The target is an acyl carrier protein from Bdellovibrionota, one of a family of small proteins that ferry growing fatty acid chains between enzymes. The site is a mostly helical surface with adjoining loops, where acidic and hydrophobic side chains mix, and the binder is an antibody Fv. Every structure and binding change here comes from computation, and none has been measured.

Target sequence: MVQEELISKINVTLSEEFELPIEKLTSEAHLVDDLGLDSLDAVDMLVHIEDELGMKLDVEKVQHARTLGDIYKLIGEVSSDSN

Starting Fv: VH: EVKLEESGGGLVQPGGSMKLSCVASGFTLDKYHMNWVRQSPEKGLEWVAEISTGTKRSVTYYAESVKGRFTISSDKSKRSVYLQMNNLRAEDTGIYFCSLQTKLGFYWGQGTLVTVSS VL: QAVVTQESALTTSPGETVTLTCRSSTGAVTGLGLANWVQEKPDHLFTGLIGGTSNRMPGVPARFSGSLIGDKAALTITGAQTDDEAIYFCALKLLPYTVFGGGTKLTVL

In silico complex, binder last:
Amino acid sequence: MVQEELISKINVTLSEEFELPIEKLTSEAHLVDDLGLDSLDAVDMLVHIEDELGMKLDVEKVQHARTLGDIYKLIGEVSSDSN
Amino acid sequence: EVKLEESGGGLVQPGGSMKLSCVASGFTLDKYHMNWVRQSPEKGLEWVAEISTGTKRSVTYYAESVKGRFTISSDKSKRSVYLQMNNLRAEDTGIYFCSLQTKLGFYWGQGTLVTVSS
Amino acid sequence: QAVVTQESALTTSPGETVTLTCRSSTGAVTGLGLANWVQEKPDHLFTGLIGGTSNRMPGVPARFSGSLIGDKAALTITGAQTDDEAIYFCALKLLPYTVFGGGTKLTVL
């Protein structure tokens, strides 16, 4: 799955699960300040991403994410490693 | 109204096993954040395990003190969360609470006493 | 492992404002670090008060409020009542863990 397809799939999932407008879901969007997500939402996001994409994310790295772009990077790292 | 009711506590010998149950109502079952928390005189309140469940799968986390010995699980059809405790030790003695975590805070059950003693 | 630290005991009087604090050994408490406040009364009766650092649970009196003060989470009781005498626990969600503090024993005299 290429990077753009991965990002698109993540954004559709987040838009549906958190009722967020798709146009707000950019690499620069701050998880807390722009999207209103917290660490309980981070657990929910982890569950949905792992379920939808069939991969396992490092939860401690998710705790340190500040932007949606940080989440894209984490998913990209796991996808590359599992080639 | 959220209601949580624990059961299954009692007396058990060191090295033994025990399964705790928590019956839950008053919230949506498609996703939830459920915890086991224990209280003892020696350690105060200690988080034990979490199961965070979406519509398809669950994620589980454990305190280091119980990892490999305890297993948290759920059965949505029975509105229940479980804690399987194996290879029990004296330091596992305490009152075990089932707790639902929401963005507004924690809902608590009344607890079930587990005593690990010869 | 992360440690969550609270005052061990505080004393106040009816009508006074009192603030309980909660700090993490891992650094500043942030919005992502979800602070929760829980009240314990005899015998082991636990009631949630505050979640998401500042959200009051249903039925919790308005005199209870949560906030961030500097690097810490805080629970403020504005106009303390004798019935507020209890032990108050802070819990921080520090993924993958939830970490409870040692509790603050609040005496109202």

Numbering runs sequentially along each chain rather than following an antibody scheme. Binder residues are marked heavy-chain or light-chain, and their contact partners belong to the target.

Start with light-chain Leu32Trp in CDR-L1. The leucine rests against target Val32 and Asp38, and its backbone hydrogen-bonds to Ser39. Between the starting design and this variant, the better predicted binder is the variant, so the change stays. Tryptophan keeps those partners, adds Leu31, Leu37, Ala42, Met45 and Gln63, and hydrogen-bonds to the backbone of Val62, Gln63 and Ala65. Its large ring probably fills hydrophobic space that leucine leaves empty, while offering a hydrogen-bond donor.

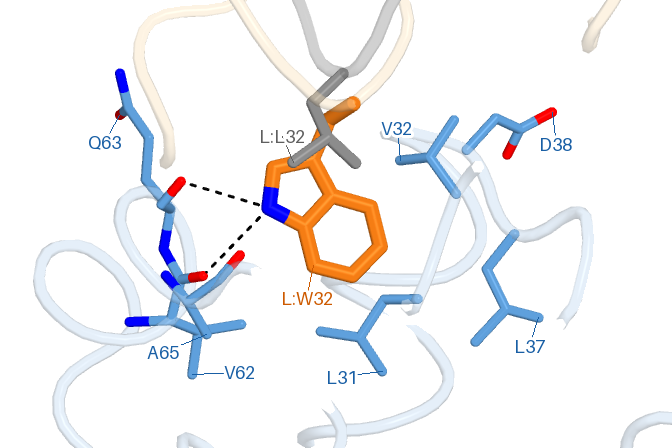
Light-chain Leu32Trp near target Leu31, Val32, Leu37 and Gln63, with the old side chain gray, the new one orange and target residues blue. Dashes in these pictures mark polar contacts in a single prediction; the description keeps to bonds found in a majority of the models.

Heavy-chain Lys56Arg, in CDR-H2, replaces a lysine that now only grazes target His48. With arginine in the sequence, predicted affinity is essentially unchanged, and lysine stays. Arginine forms salt bridges with Asp51 and Glu52, but exposed ion pairs often repay little more than the cost of shedding water, which may apply here.

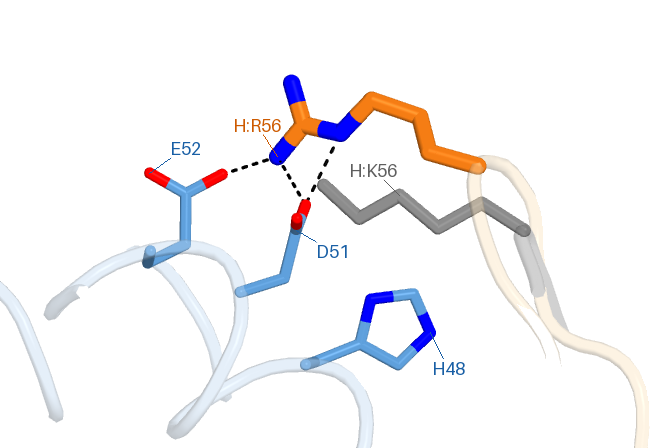
Heavy-chain Lys56Arg with target His48, Asp51 and Glu52.

Nearby, heavy-chain Gly54Thr adds a side chain where glycine has no steady contact. Computed affinity stands level with the best design so far, so glycine remains. Threonine meets target His48, and heavy-chain Lys31 gains a hydrogen bond to the Glu17 backbone, apparently too little to matter.

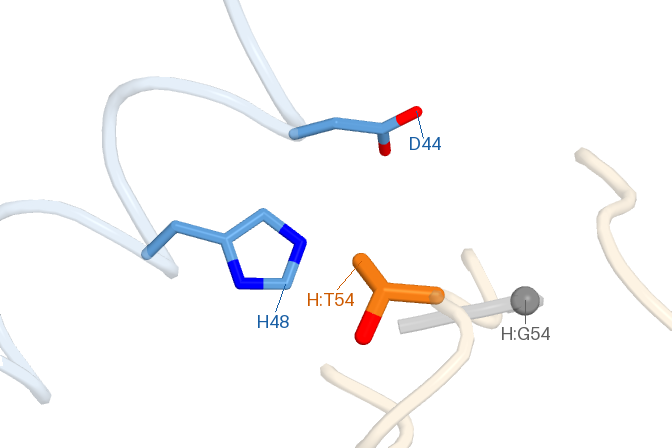
Heavy-chain Gly54Thr with target Asp44 and His48.

Light-chain Thr30Asn changes a CDR-L1 residue that just brushes target Arg66. Against the best design so far, it is predicted to tie on binding and is dropped. Asparagine finds no lasting partner, which suggests this position is peripheral.

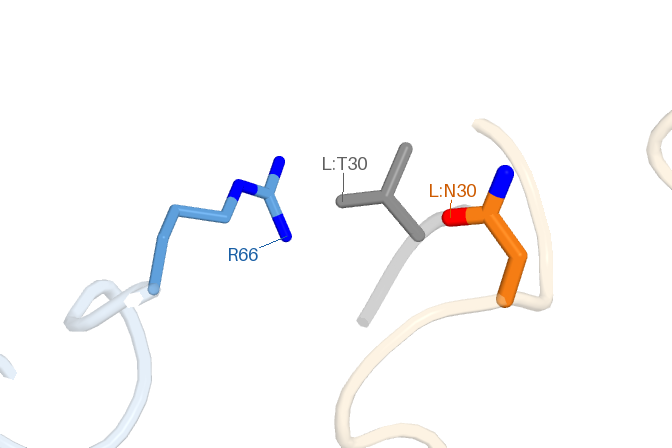
Light-chain Thr30Asn with target Arg66.

In CDR-L3, light-chain Pro96Ser removes a proline lying against target Val59 and Glu60. Put simply, the change is expected to make the Fv stick more tightly, and it is carried forward. Serine itself hardly reaches Val59, but light-chain Leu94 now meets Gln63, light-chain Leu95 meets Val62, and the backbone of light-chain Lys93 hydrogen-bonds to Ser39. Despite small losses elsewhere, removing the rigid proline may let the loop settle into a better fit.

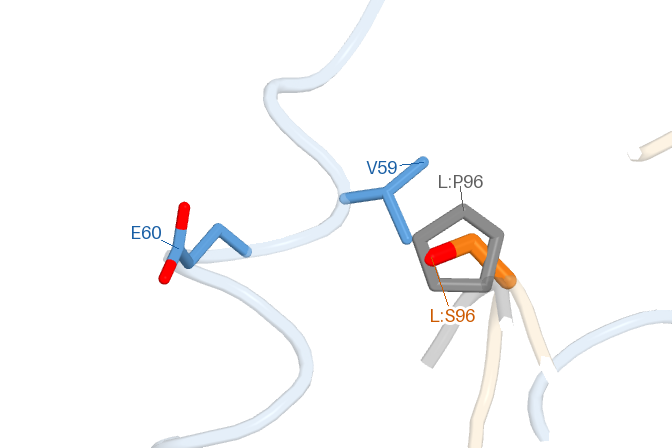
Light-chain Pro96Ser with target Val59 and Glu60.

Next door is light-chain Leu95Tyr. The leucine nestles among target Ala42, Val59, Val62 and Gln63, with a backbone hydrogen bond to Gln63. In the model, this variant looks like a far worse binder than the best design so far, and it is discarded. Tyrosine retains only the packing with Gln63, and light-chain Trp32 loses its hydrogen bond to Val62. The ring probably does not fit this small hydrophobic hollow.

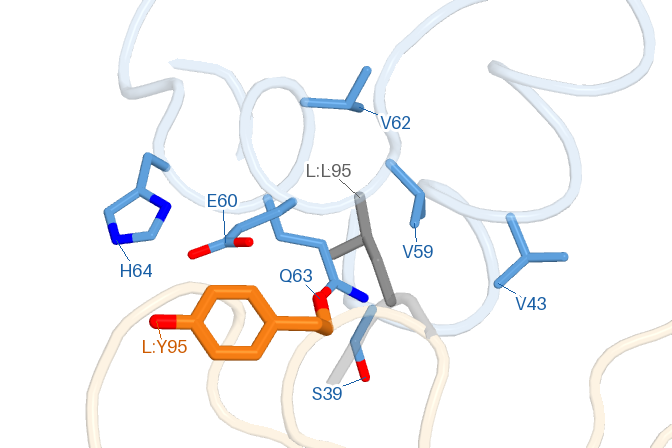
Light-chain Leu95Tyr with target Val59, Val62 and Gln63.

Heavy-chain Lys56Arg returns, now in a background where the lysine has no steady contact. Of this variant and the best design so far, neither is the better predicted binder, so lysine stays. Arginine again pairs with target Asp51 and Glu52 and also hydrogen-bonds to His48, while light-chain Leu34 loses touch with Leu40. Extra polar contacts at this edge seem to buy little.

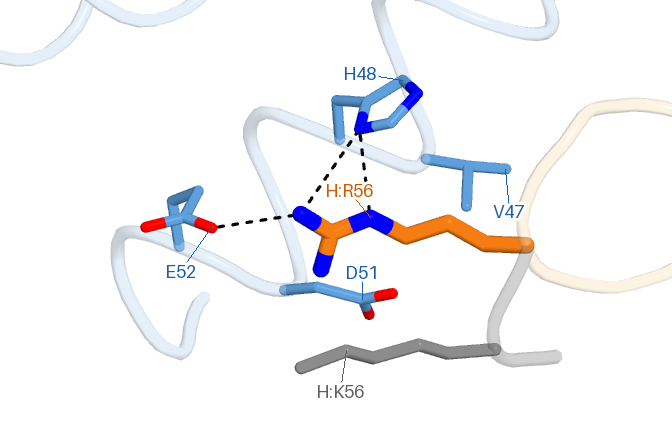
Heavy-chain Lys56Arg with target Val47, His48, Asp51 and Glu52.

Light-chain Leu95Ile swaps the leucine among target Ala42, Val59, Val62 and Gln63 for its isomer. Once isoleucine is in, predicted affinity is higher, and this becomes the best design so far. Its partners and backbone hydrogen bond are the same, and heavy-chain Val59 picks up target Val43. The contacts explain little, though branching closer to the backbone may suit the hollow's shape.

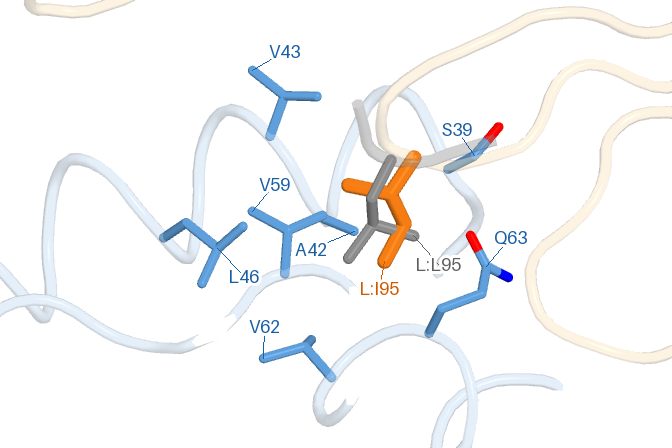
Light-chain Leu95Ile with target Ala42, Val59, Val62 and Gln63.

Heavy-chain Val59Leu lengthens that CDR-H2 valine next to target Val43. Modelled affinity comes out level with the best design so far, and valine is retained. Leucine reaches Leu46 and Val47 instead, which looks like an even trade of hydrophobic contacts.

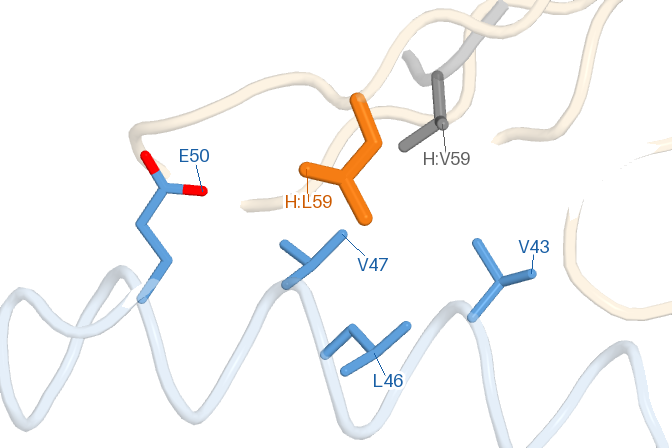
Heavy-chain Val59Leu with target Val43, Leu46 and Val47.

Light-chain Ile95Phe replaces the isoleucine held by target Ala42, Val59, Val62 and Gln63. Against the best design so far, it is predicted to lose by a wide margin, so isoleucine stays. Phenylalanine keeps those neighbors, but its backbone hydrogen bond moves from Gln63 to Ser39, heavy-chain Lys31 loses its Asp44 salt bridge, and CDR-H2 loses contact with Val47 and His48. Since tyrosine also fares badly, aromatic bulk is a likelier problem than the hydroxyl group.

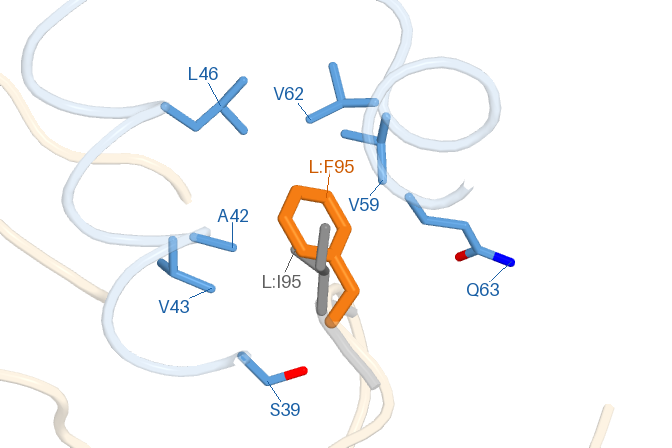
Light-chain Ile95Phe with target Ala42, Val59, Val62 and Gln63.

Heavy-chain Leu replaces His in His33Leu, at a CDR-H1 position that contacts target Leu40 and Val43. The change is expected to loosen the Fv's grip, and it is not kept. Leucine sits against Leu40 and Asp44, and the whole pose shifts, with CDR-H2 gaining hydrogen bonds but losing packing with Val47, His48 and Asp51. Histidine, which hydrogen-bonds to Asp44 in several models, may suit this boundary between greasy and acidic surface better.

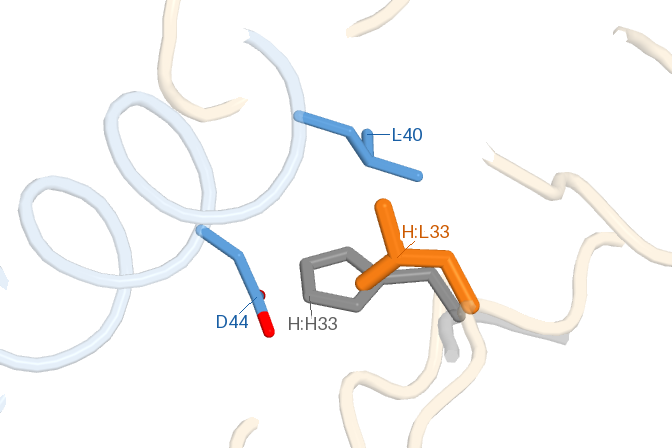
Heavy-chain His33Leu with target Leu40 and Asp44, the old binder laid onto the new pose.

Heavy-chain Thr102Met + light-chain Trp32Ala alters a threonine that only skims target Leu40 and the tryptophan spread across Leu31, Leu37, Ala42, Val62 and their neighbors. This variant looks like a worse predicted binder than the best design so far, and both changes are dropped. Methionine is as marginal as threonine, while alanine keeps only backbone hydrogen bonds to Ser39. Losing the ring is the likely cause, though the pair does not isolate it.

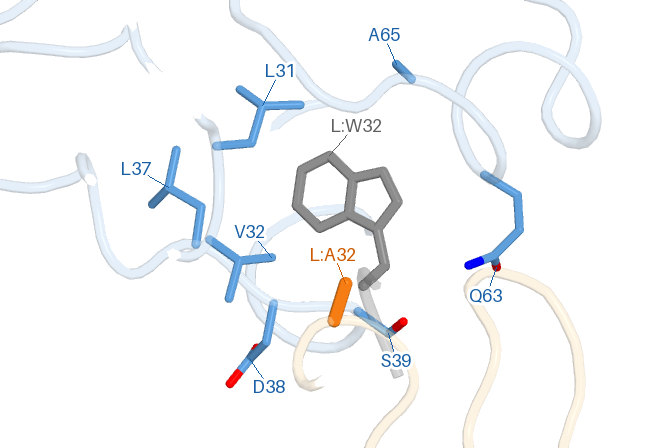
Light-chain Trp32Ala with target Leu31, Val32, Leu37, Asp38 and Ser39.

Heavy-chain Gln101Arg + light-chain Lys93Leu replaces a glutamine resting on target Leu40 and a lysine whose backbone hydrogen-bonds to Ser39. Of the two designs, the better predicted binder is the best design so far, which stands. Arginine keeps Leu40 and adds an Asp38 salt bridge and a Ser39 hydrogen bond, while leucine preserves the backbone bond. These contacts do not explain the decline, and neither change can be blamed alone.

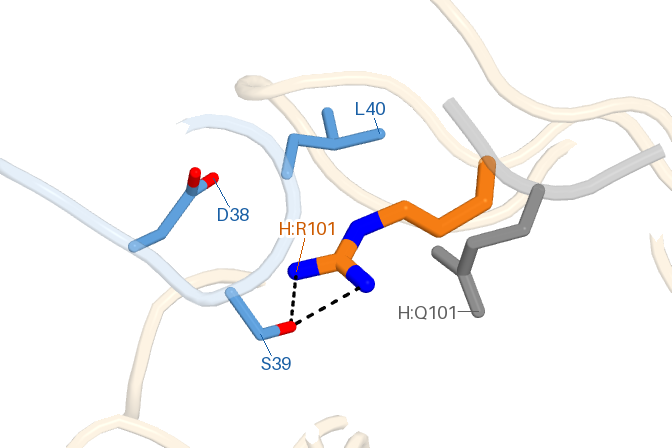
Heavy-chain Gln101Arg with target Asp38, Ser39 and Leu40.

Light-chain Gly33Ile + Leu94Tyr changes a glycine with no steady contact and a leucine beside target Gln63. With both in the sequence, computed affinity is higher, and both are carried forward. Isoleucine lightly brushes Ser39, tyrosine stays against Gln63, and light-chain Trp32 gains a backbone hydrogen bond to Ser39. Better support for the loops is plausible, but the credit cannot be divided.

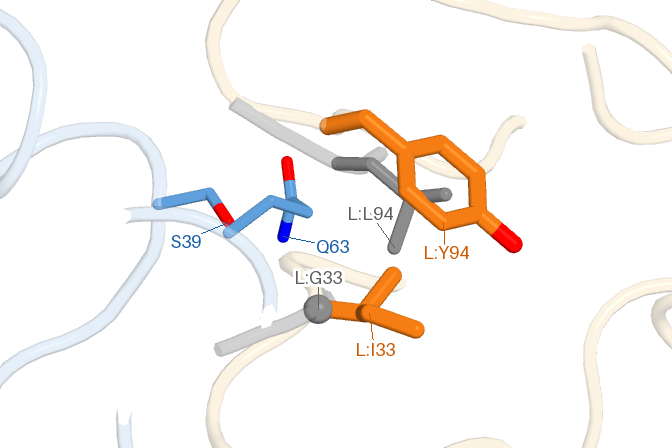
Light-chain Gly33Ile + Leu94Tyr with target Ser39 and Gln63.

Heavy-chain Gly54Thr comes up again, with glycine still lacking a steady partner. Predicted affinity is on a par with the best design so far, so glycine stays. This time threonine meets target Val47, another small contact that seems dispensable.

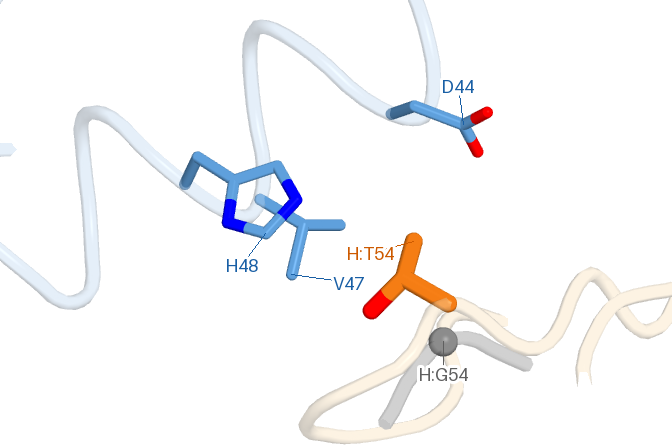
Heavy-chain Gly54Thr with target Asp44, Val47 and His48.

Heavy-chain Lys103Asp reverses the charge of a CDR-H3 lysine that lies along target Leu40 and forms salt bridges with Asp38 and Asp41. Against the best design so far, it is predicted to lose on binding, and lysine is kept. Aspartate scarcely reaches Asp38 or Leu40, the salt bridges vanish, and heavy-chain Lys31 loses its pairing with Glu17. A short acidic side chain probably both gives up the attraction and repels the target's aspartates.

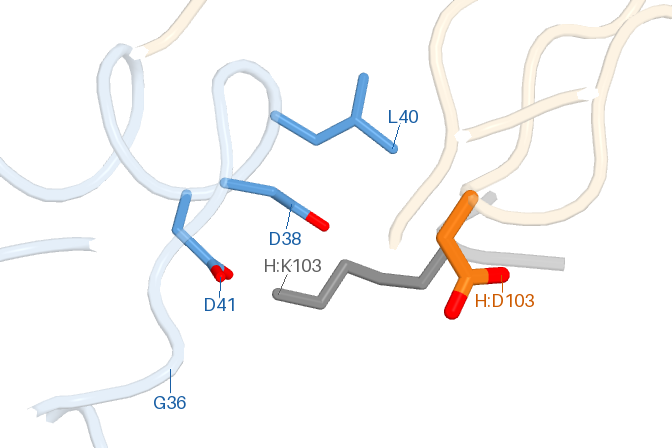
Heavy-chain Lys103Asp with target Asp38, Leu40 and Asp41.

The best design overall carries light-chain Leu32Trp + Gly33Ile + Leu94Tyr + Leu95Ile + Pro96Ser, with the heavy chain unchanged. It is predicted to bind far better than the start, and its modelled interface is confident.

Final Fv: VH: EVKLEESGGGLVQPGGSMKLSCVASGFTLDKYHMNWVRQSPEKGLEWVAEISTGTKRSVTYYAESVKGRFTISSDKSKRSVYLQMNNLRAEDTGIYFCSLQTKLGFYWGQGTLVTVSS VL: QAVVTQESALTTSPGETVTLTCRSSTGAVTGWILANWVQEKPDHLFTGLIGGTSNRMPGVPARFSGSLIGDKAALTITGAQTDDEAIYFCALKYISYTVFGGGTKLTVL

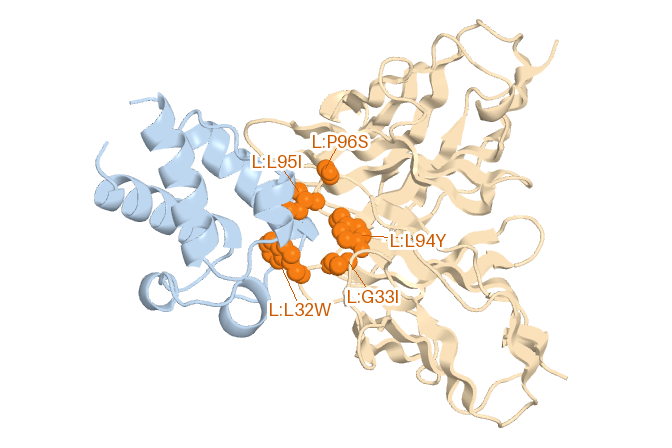
The whole final complex, with the target pale blue, the binder pale orange and side chains that differ from the start as orange spheres.

For this target, the predictions favor two differently shaped hydrophobic anchors. Light-chain position 32 wants tryptophan, spreading over target Leu31, Val32, Leu37 and Ala42 while its backbone holds Ser39. Light-chain position 95 wants a branched aliphatic side chain, preferably isoleucine, among target Ala42, Val59, Val62 and Gln63. Around them, the models prefer serine to proline at light-chain 96, and light-chain Ile33 and Tyr94 as a pair.

The heavy chain supplies complementary charge, with Lys103 facing target Asp38 and Asp41, Lys31 facing Glu17 and Asp44, and Arg57 facing Asp51, though only the first of these is tested directly. Heavy-chain His33 beside target Leu40 is worth keeping. The predictions argue against aromatic rings at light-chain 95, aspartate at heavy-chain 103 and leucine at heavy-chain 33, and they show no gain from the new contacts tried at heavy-chain 54, 56 and 59.